The surface covered by this nanobody (VHH) combined a short acidic helix, strands bearing aromatic side chains, and several nearby loops. It belonged to a DUF2958 domain-containing protein from Anaerolineae, of which the sequence here may be a single domain.

Target: MDMLAQVKFFTPDSNWTWYATKFDGQDIFFGLVAGLEVELGYFSLSELQEVRGPWGLPIERDLHFEPQTLRVLIKKHKHERLRQISCSKLKMK

Starting nanobody: DVQLQASGGGSVQAGGSLRLSCVASQNISSSSITGWYRQVPGSQRERVALIIGSLTQYAGSVEGRFTISRDNAKNSIYLQMNNLKPEDSAVYYCRATRRGTYWGQGTQVTVSS

This is the structural model for those sequences.
């Protein structure tokens, strides 16, 4: 994965993150989605603009995001996901 | 590159229930946003419900009465409509995103008083 993510969107009141590497000039991004899973895929700008989190907050663009390769971002989120699963299992006891 | 098949519409009396289904011809990422929209002739298509993972959003006019859900194993999106009102009468369309934005063919819901 040598593609460079240039834009990051996130839910301020939840744990979803989108990283975009391509945009079709109209509505469709391609990139990485870190939510229930960590996956490459397409996502819509117009749909992102309509999404609200559990406290009613809109999705925001991270203005301080520095471009990063999808390979690094995938690794980061998969490791963080494994740590969160381990933590949640311990807390449930 | 995906076809969406909407079904489950019909005619019911006010207060009734219907469940809409939308089946995709190919896998849609579990991380994608999907939803239901509706349109009355002469009006613009309006959002009814969106779902992404466990996050849901509803139009104010349907909140508390409609429930959107998704079964990724069946490539299906559902809309459970309870306590239906005449103003809910419309053609309902499902929407999903893959390499583009794709719409179902629509399913008519008619609610009589």

All structures were predicted, and the effect of every edit was inferred by computation, not measured. Residues are numbered sequentially along each chain, not by an antibody scheme. Edits always refer to the binder, and each variant was compared with the parent, the best design up to that point.

L50I changed a CDR2 leucine that lay against E50 in the target's helix. Predicted binding was essentially unchanged. The isoleucine touched target E50 and V51, while binder R47 lost its salt bridge to target E50. The two isomers probably filled this space about equally well, and the leucine stayed.

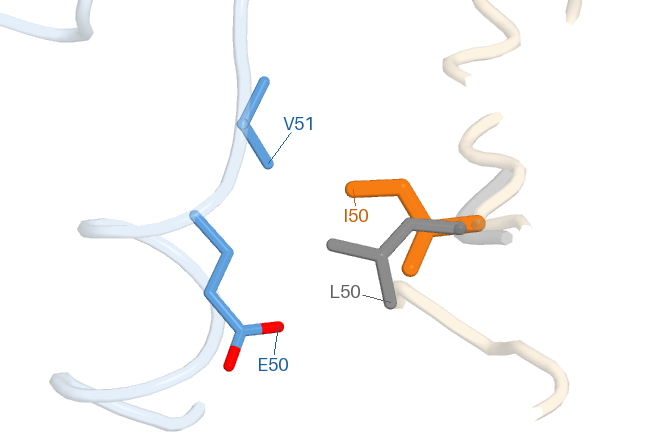
L50I beside target E50 and V51, with the old side chain in gray, the new one in orange and target residues in blue. The close-ups each come from a single predicted structure, whose polar contacts are dashed; the description keeps to bonds found in a majority of the models.

R95M replaced a CDR3 arginine that formed salt bridges with target D27 and E47 and a hydrogen bond with target S46. The variant was expected to be a much weaker binder and was dropped. The model could not place it reliably, so its contacts were unknown. A greasy side chain may have been a poor neighbor for these acids and hydroxyls.

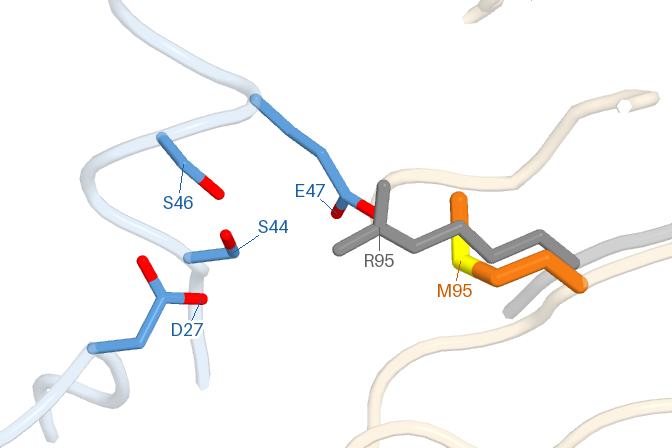
R95M with target D27, S44, S46 and E47.

G53K added a side chain where a CDR2 glycine only grazed target W16 and L36. The edit was predicted to impair binding and was not kept. No dependable model of the complex emerged. The loop may have needed glycine's small size or backbone freedom.

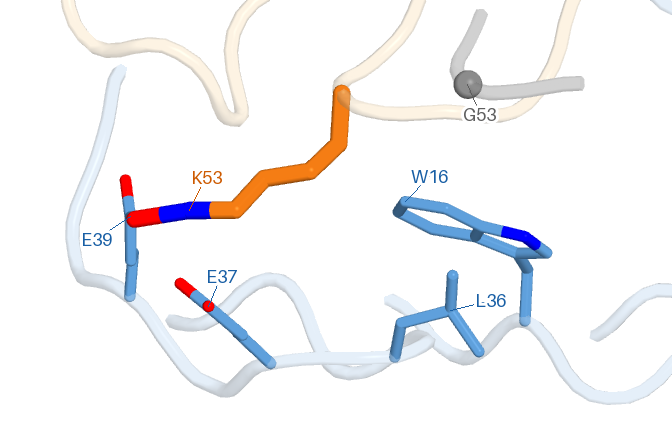
G53K with target W16, L36, E37 and E39.

S30G removed a CDR1 hydroxyl that hydrogen-bonded to target E39. It was computed to be neutral, leaving the parent in place. The glycine only brushed target W16, L36 and E39, and binder Y37 moved its hydrogen bond from target E50 to E47. The serine's bond appeared dispensable, perhaps because binder S29 and S31 also engaged target E39.

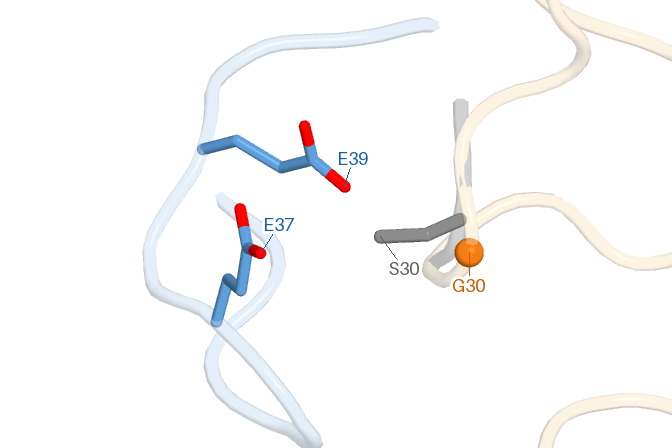
S30G near target E37 and E39.

In R99K, the edited residue was a CDR3 arginine resting on target Y42. By the model, the variant was about as likely to bind as the parent and was not adopted. Lysine rested on the same ring, although binder Y37 lost its bond to target E50. Either long, positive side chain seemed able to supply this contact.

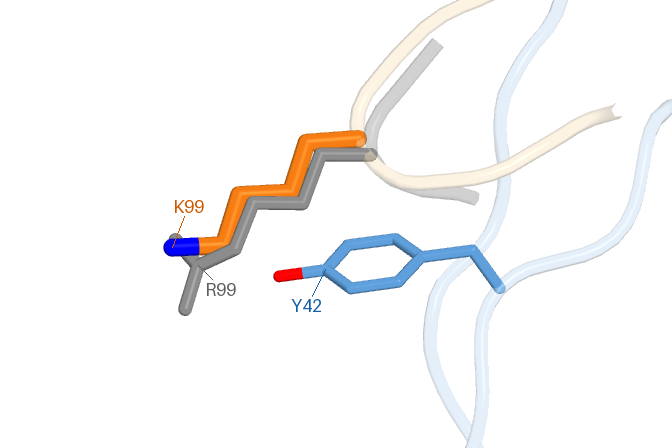
R99K next to target Y42.

I33V shortened a CDR1 isoleucine that sat against target E47, L48 and V51. The edit had no clear effect on predicted binding, so isoleucine remained. Valine reached only target E47, and the hydrogen bonds from binder Y37 to target E50 and from binder R95 to target S46 disappeared. A smaller nonpolar residue was apparently tolerated despite the thinner contact.

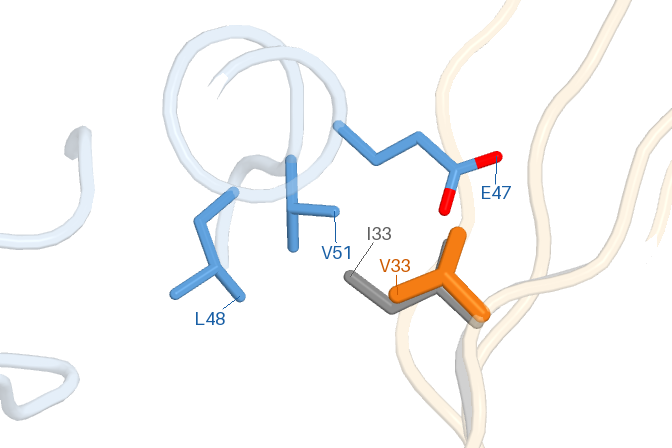
I33V with target E47, L48 and V51.

S31R altered a CDR1 serine that nestled against target W16 and V33 and hydrogen-bonded to target E39. This variant was less likely to bind, by the model, and was discarded. Its position on the target was uncertain. Although arginine can pair with glutamate, it was probably too large for the space that serine occupied.

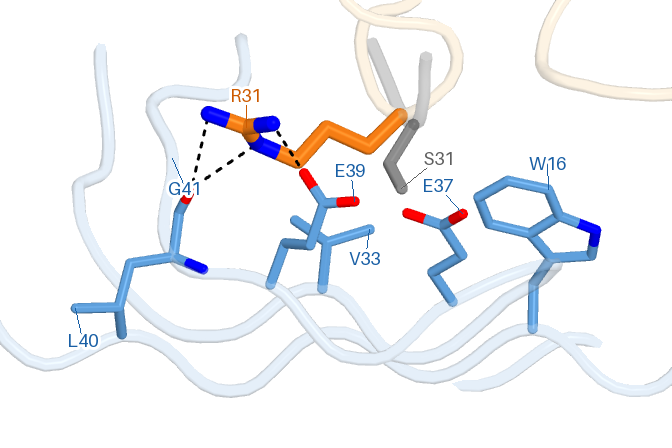
S31R among target W16, V33, E37, E39, L40 and G41.

R95L put leucine in place of the arginine that bonded to target D27, S46 and E47. It was predicted to diminish binding sharply and was set aside. As with methionine, no trustworthy binding arrangement was found. This again suggested that a hydrophobic side chain did not suit the polar patch.

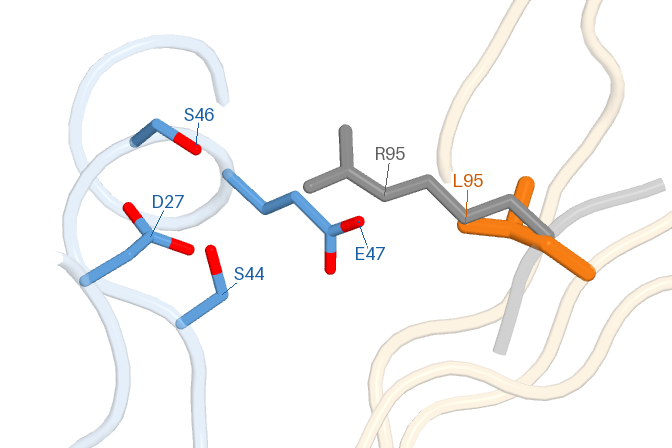
R95L with target D27, S44, S46 and E47.

T97L replaced a CDR3 threonine that touched target Y42 and F43 and hydrogen-bonded to target E47. The variant was expected to bind about as well as the parent, which was retained. Leucine gave up the hydrogen bond and lay against target I28, F43 and S44, while binder S31 lost its bond to target E39. New nonpolar contact may have offset the polar losses.

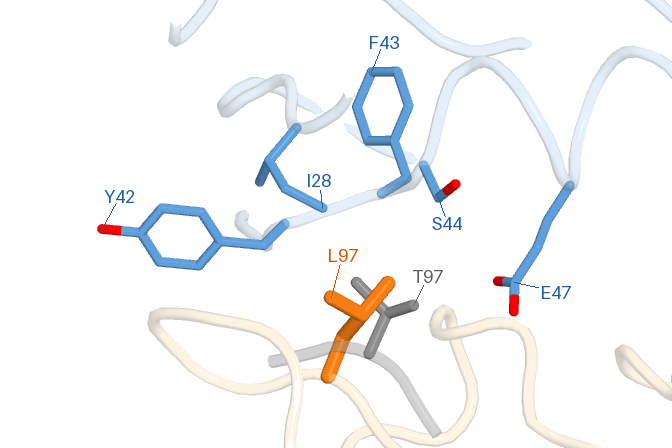
T97L with target I28, Y42, F43, S44 and E47.

I33K brought a positive charge to the CDR1 position where isoleucine met target E47, L48 and V51. It was computed to be strongly unfavorable and went no further. The model gave no reliable placement for this variant. Even with a glutamate nearby, burying a charge against leucine and valine was probably costly.

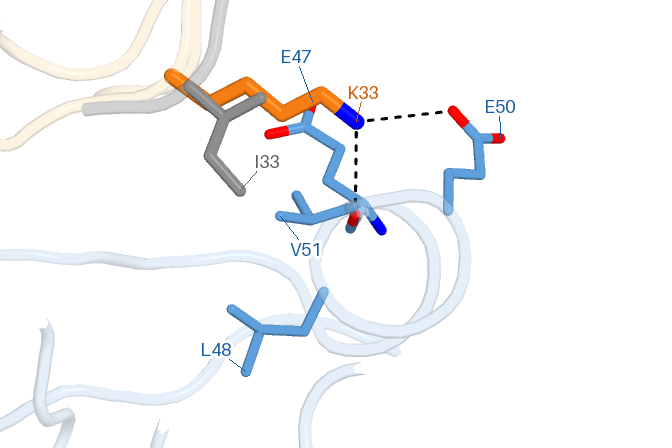
I33K with target E47, L48, E50 and V51.

Q57S shortened a CDR2 glutamine that hydrogen-bonded to the backbone of target E50 and leaned on target R52. The edit was predicted to improve binding, and the variant became the parent. Serine contacted target V51 and R52 and bonded to the backbone of the latter. A short polar side chain may have let CDR2 settle closer to this target loop, with less flexibility to lose on binding.

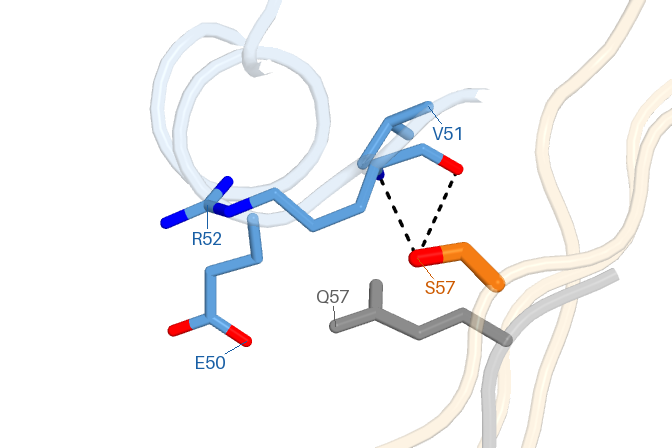
Q57S beside target E50, V51 and R52.

R95L was then tried on the Q57S parent, in which the arginine paired with target D27 and E47 and hydrogen-bonded to target S44 and S46. The variant was expected to be a weaker binder and was not kept. Leucine only skimmed target E47, and binder S57 shifted its bond from the backbone of target R52 to that of E50. The polar patch had probably lost a partner and gained little in return.

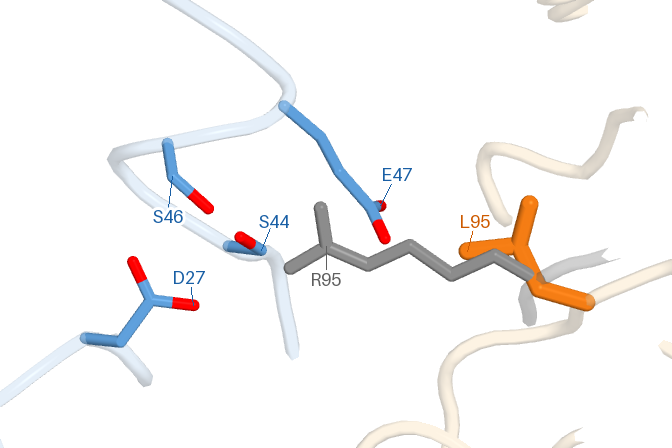
R95L on the Q57S parent, with target D27, S44, S46 and E47.

G53M placed methionine at the CDR2 glycine that lay just within reach of target W16 and L36. The model rated this variant less likely to bind, so glycine stayed. Methionine pressed against target W16, V33, E37 and E39, but binder S31 lost its bond to target E39 and binder I52 came off target W16. The added bulk seemed to displace useful neighboring contacts, consistent with the result for lysine.

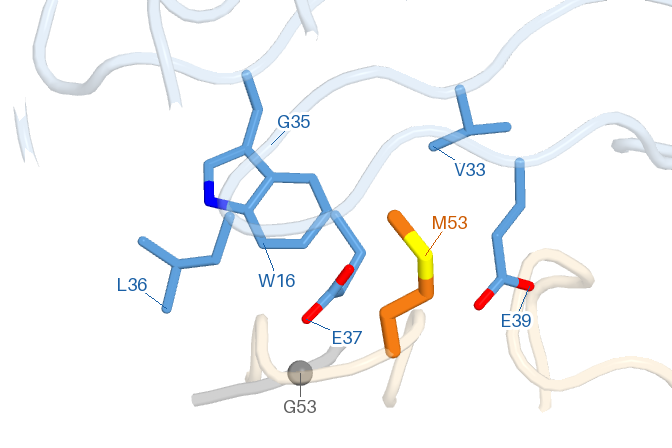
G53M among target W16, V33, G35, L36, E37 and E39.

R98S trimmed a CDR3 arginine that made only glancing contact with target Y42. Predicted binding hardly moved, and the parent was unchanged. Serine was just as marginal a neighbor of that ring, and the contacts that shifted elsewhere had no evident net effect. This side chain probably contributed little to the interface.

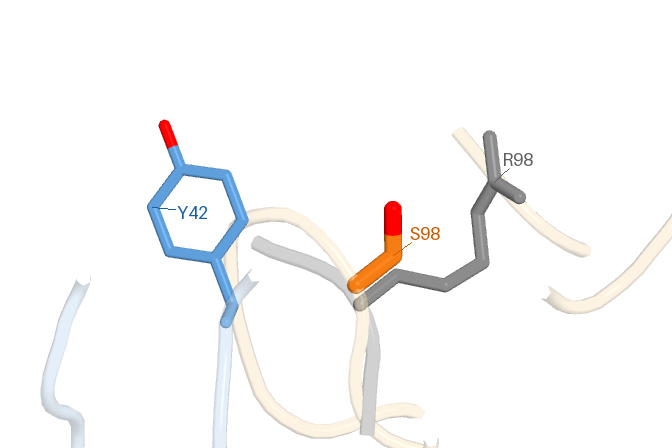
R98S near target Y42.

I33Y substituted an aromatic ring for the isoleucine lying on target E47, L48 and V51. The edit was predicted to impair binding severely and was rejected. Tyrosine touched the same residues, but binder L50 moved from target E50 to E47 and binder S57 lost its hold on target R52. The rigid ring may have been too bulky, prying CDR2 out of position.

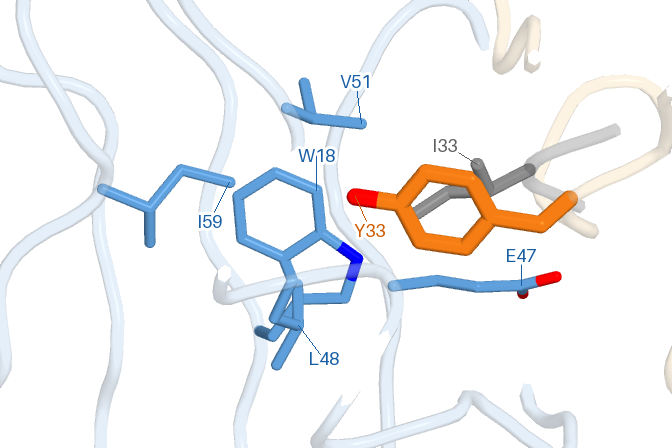
I33Y with target W18, E47, L48, V51 and I59.

R95N exchanged the arginine that engaged target D27, S44, S46 and E47 for a short, neutral amide. It was computed to be favorable and joined Q57S in the parent. Asparagine itself made no consistent contact with the target. Binder Y37 now hydrogen-bonded to target E47, binder L50 lay against that glutamate, and binder S30 reached target L36, while some nonpolar contacts were lost. These changes did not clearly explain the gain, since similar shifts had appeared in neutral variants. The salt bridges were evidently not required, so methionine and leucine may have suffered more from their hydrophobicity than from the missing charge.

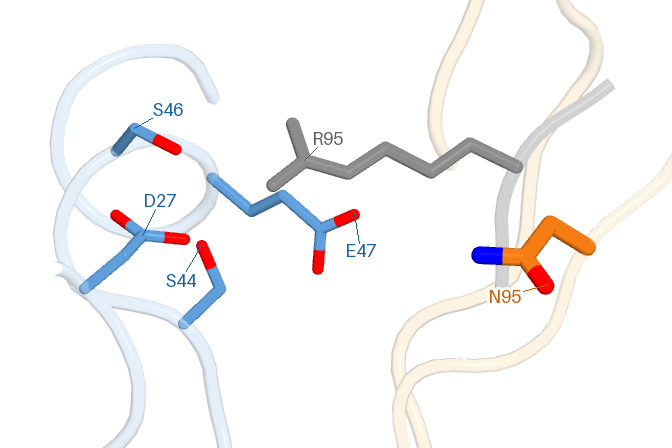
R95N with target D27, S44, S46 and E47.

I33M changed the CDR1 isoleucine, which in this parent touched only target E47. The variant was expected to be a stronger binder and became the new parent. Methionine reached target V51 as well as E47, binder R47 gained a salt bridge to target E47, and binder I52 returned to target W18. A long, flexible, uncharged side chain could probably fill this space without lysine's charge or tyrosine's bulk.

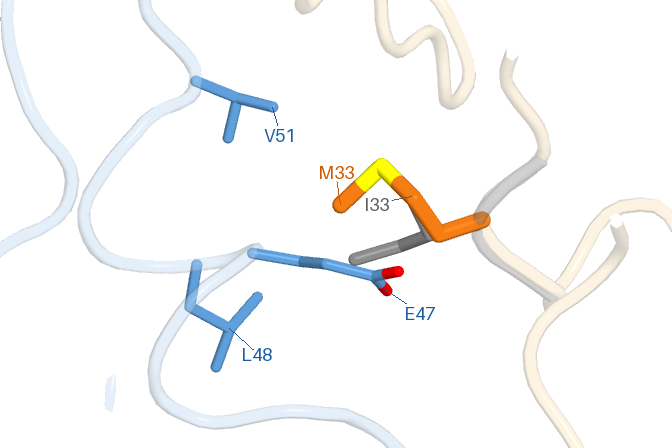
I33M with target E47, L48 and V51.

L55D put an acid in place of a CDR2 leucine surrounded by target T11, W16, V51, R52 and I59. It was predicted to diminish binding greatly, and leucine was retained. Aspartate hydrogen-bonded to target S14, while binder S54 lost its own bond to that serine. It lay against target V51, R52 and G53 but no longer reached T11, W16 or I59. Trading a well-enclosed hydrophobic side chain for a charge was the likely cost.

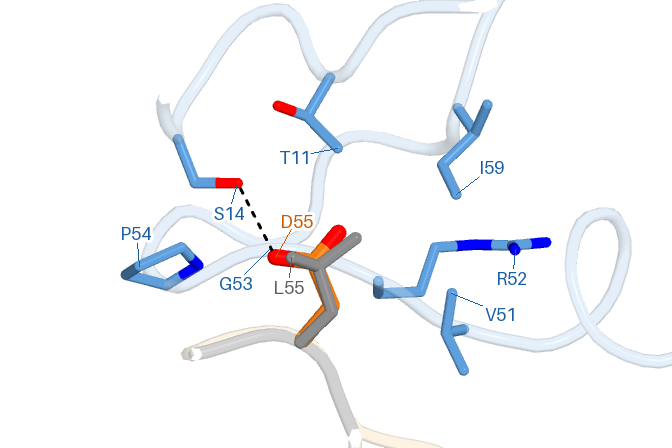
L55D among target T11, S14, V51, R52, G53, P54 and I59.

L50K replaced the CDR2 leucine that now rested on target E47 and V51. The edit was computed to be unfavorable and was not carried forward. Lysine formed a salt bridge with target E47 but left V51. Binder Y37 and R47 both lost their bonds to target E47, and binder S57 lost its bond to the backbone of target E50. The lysine seemed to compete for a glutamate that already had partners, while giving up nonpolar contact.

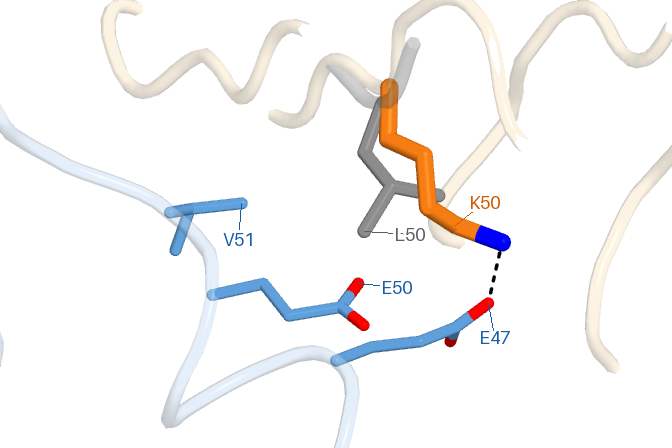
L50K with target E47, E50 and V51.

The best design overall carried Q57S+R95N+I33M. It was expected to be a much stronger binder than the starting nanobody, and its interface was modelled with confidence.

Final nanobody: DVQLQASGGGSVQAGGSLRLSCVASQNISSSSMTGWYRQVPGSQRERVALIIGSLTSYAGSVEGRFTISRDNAKNSIYLQMNNLKPEDSAVYYCNATRRGTYWGQGTQVTVSS

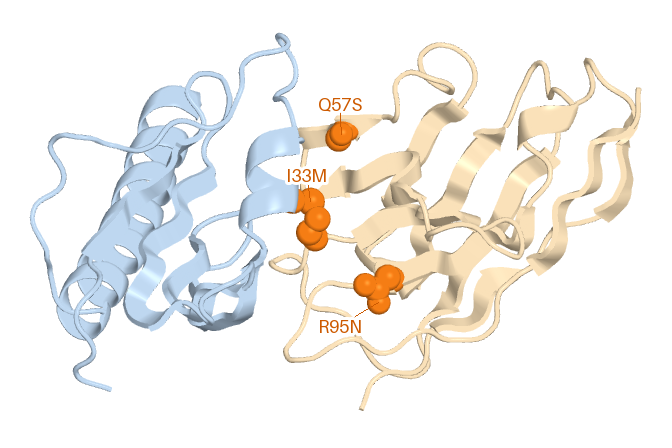
The whole final complex, with the target in pale blue, the binder in pale orange and the side chains that differ from the start as orange spheres.

The predictions favored a binder that covered the target's hydrophobic residues with well-fitting nonpolar side chains. Binder L55 lay among target T11, W16, V51, R52 and I59, and binder I52, which was never edited, rested on target W16 and W18. Against target E47 and V51, methionine was preferred at binder position 33, with leucine or isoleucine suiting position 50. Around this core, the model favored small residues: serine at binder position 31 for target E39, glycine at 53, and serine at 57 beside the backbone of target E50 to R52. Position 95 did best with polar asparagine, while the framework residues Y37 and R47 bonded to the acids of the target's helix. Binder positions 30, 97, 98 and 99 each tolerated the substitution tried.

The predictions argued against charges at binder positions 33, 50 and 55, an aromatic ring at 33, large side chains at 31 and 53, and hydrophobic ones at 95. Although this target surface was acidic, none of the edits that added a positive charge was predicted to boost binding.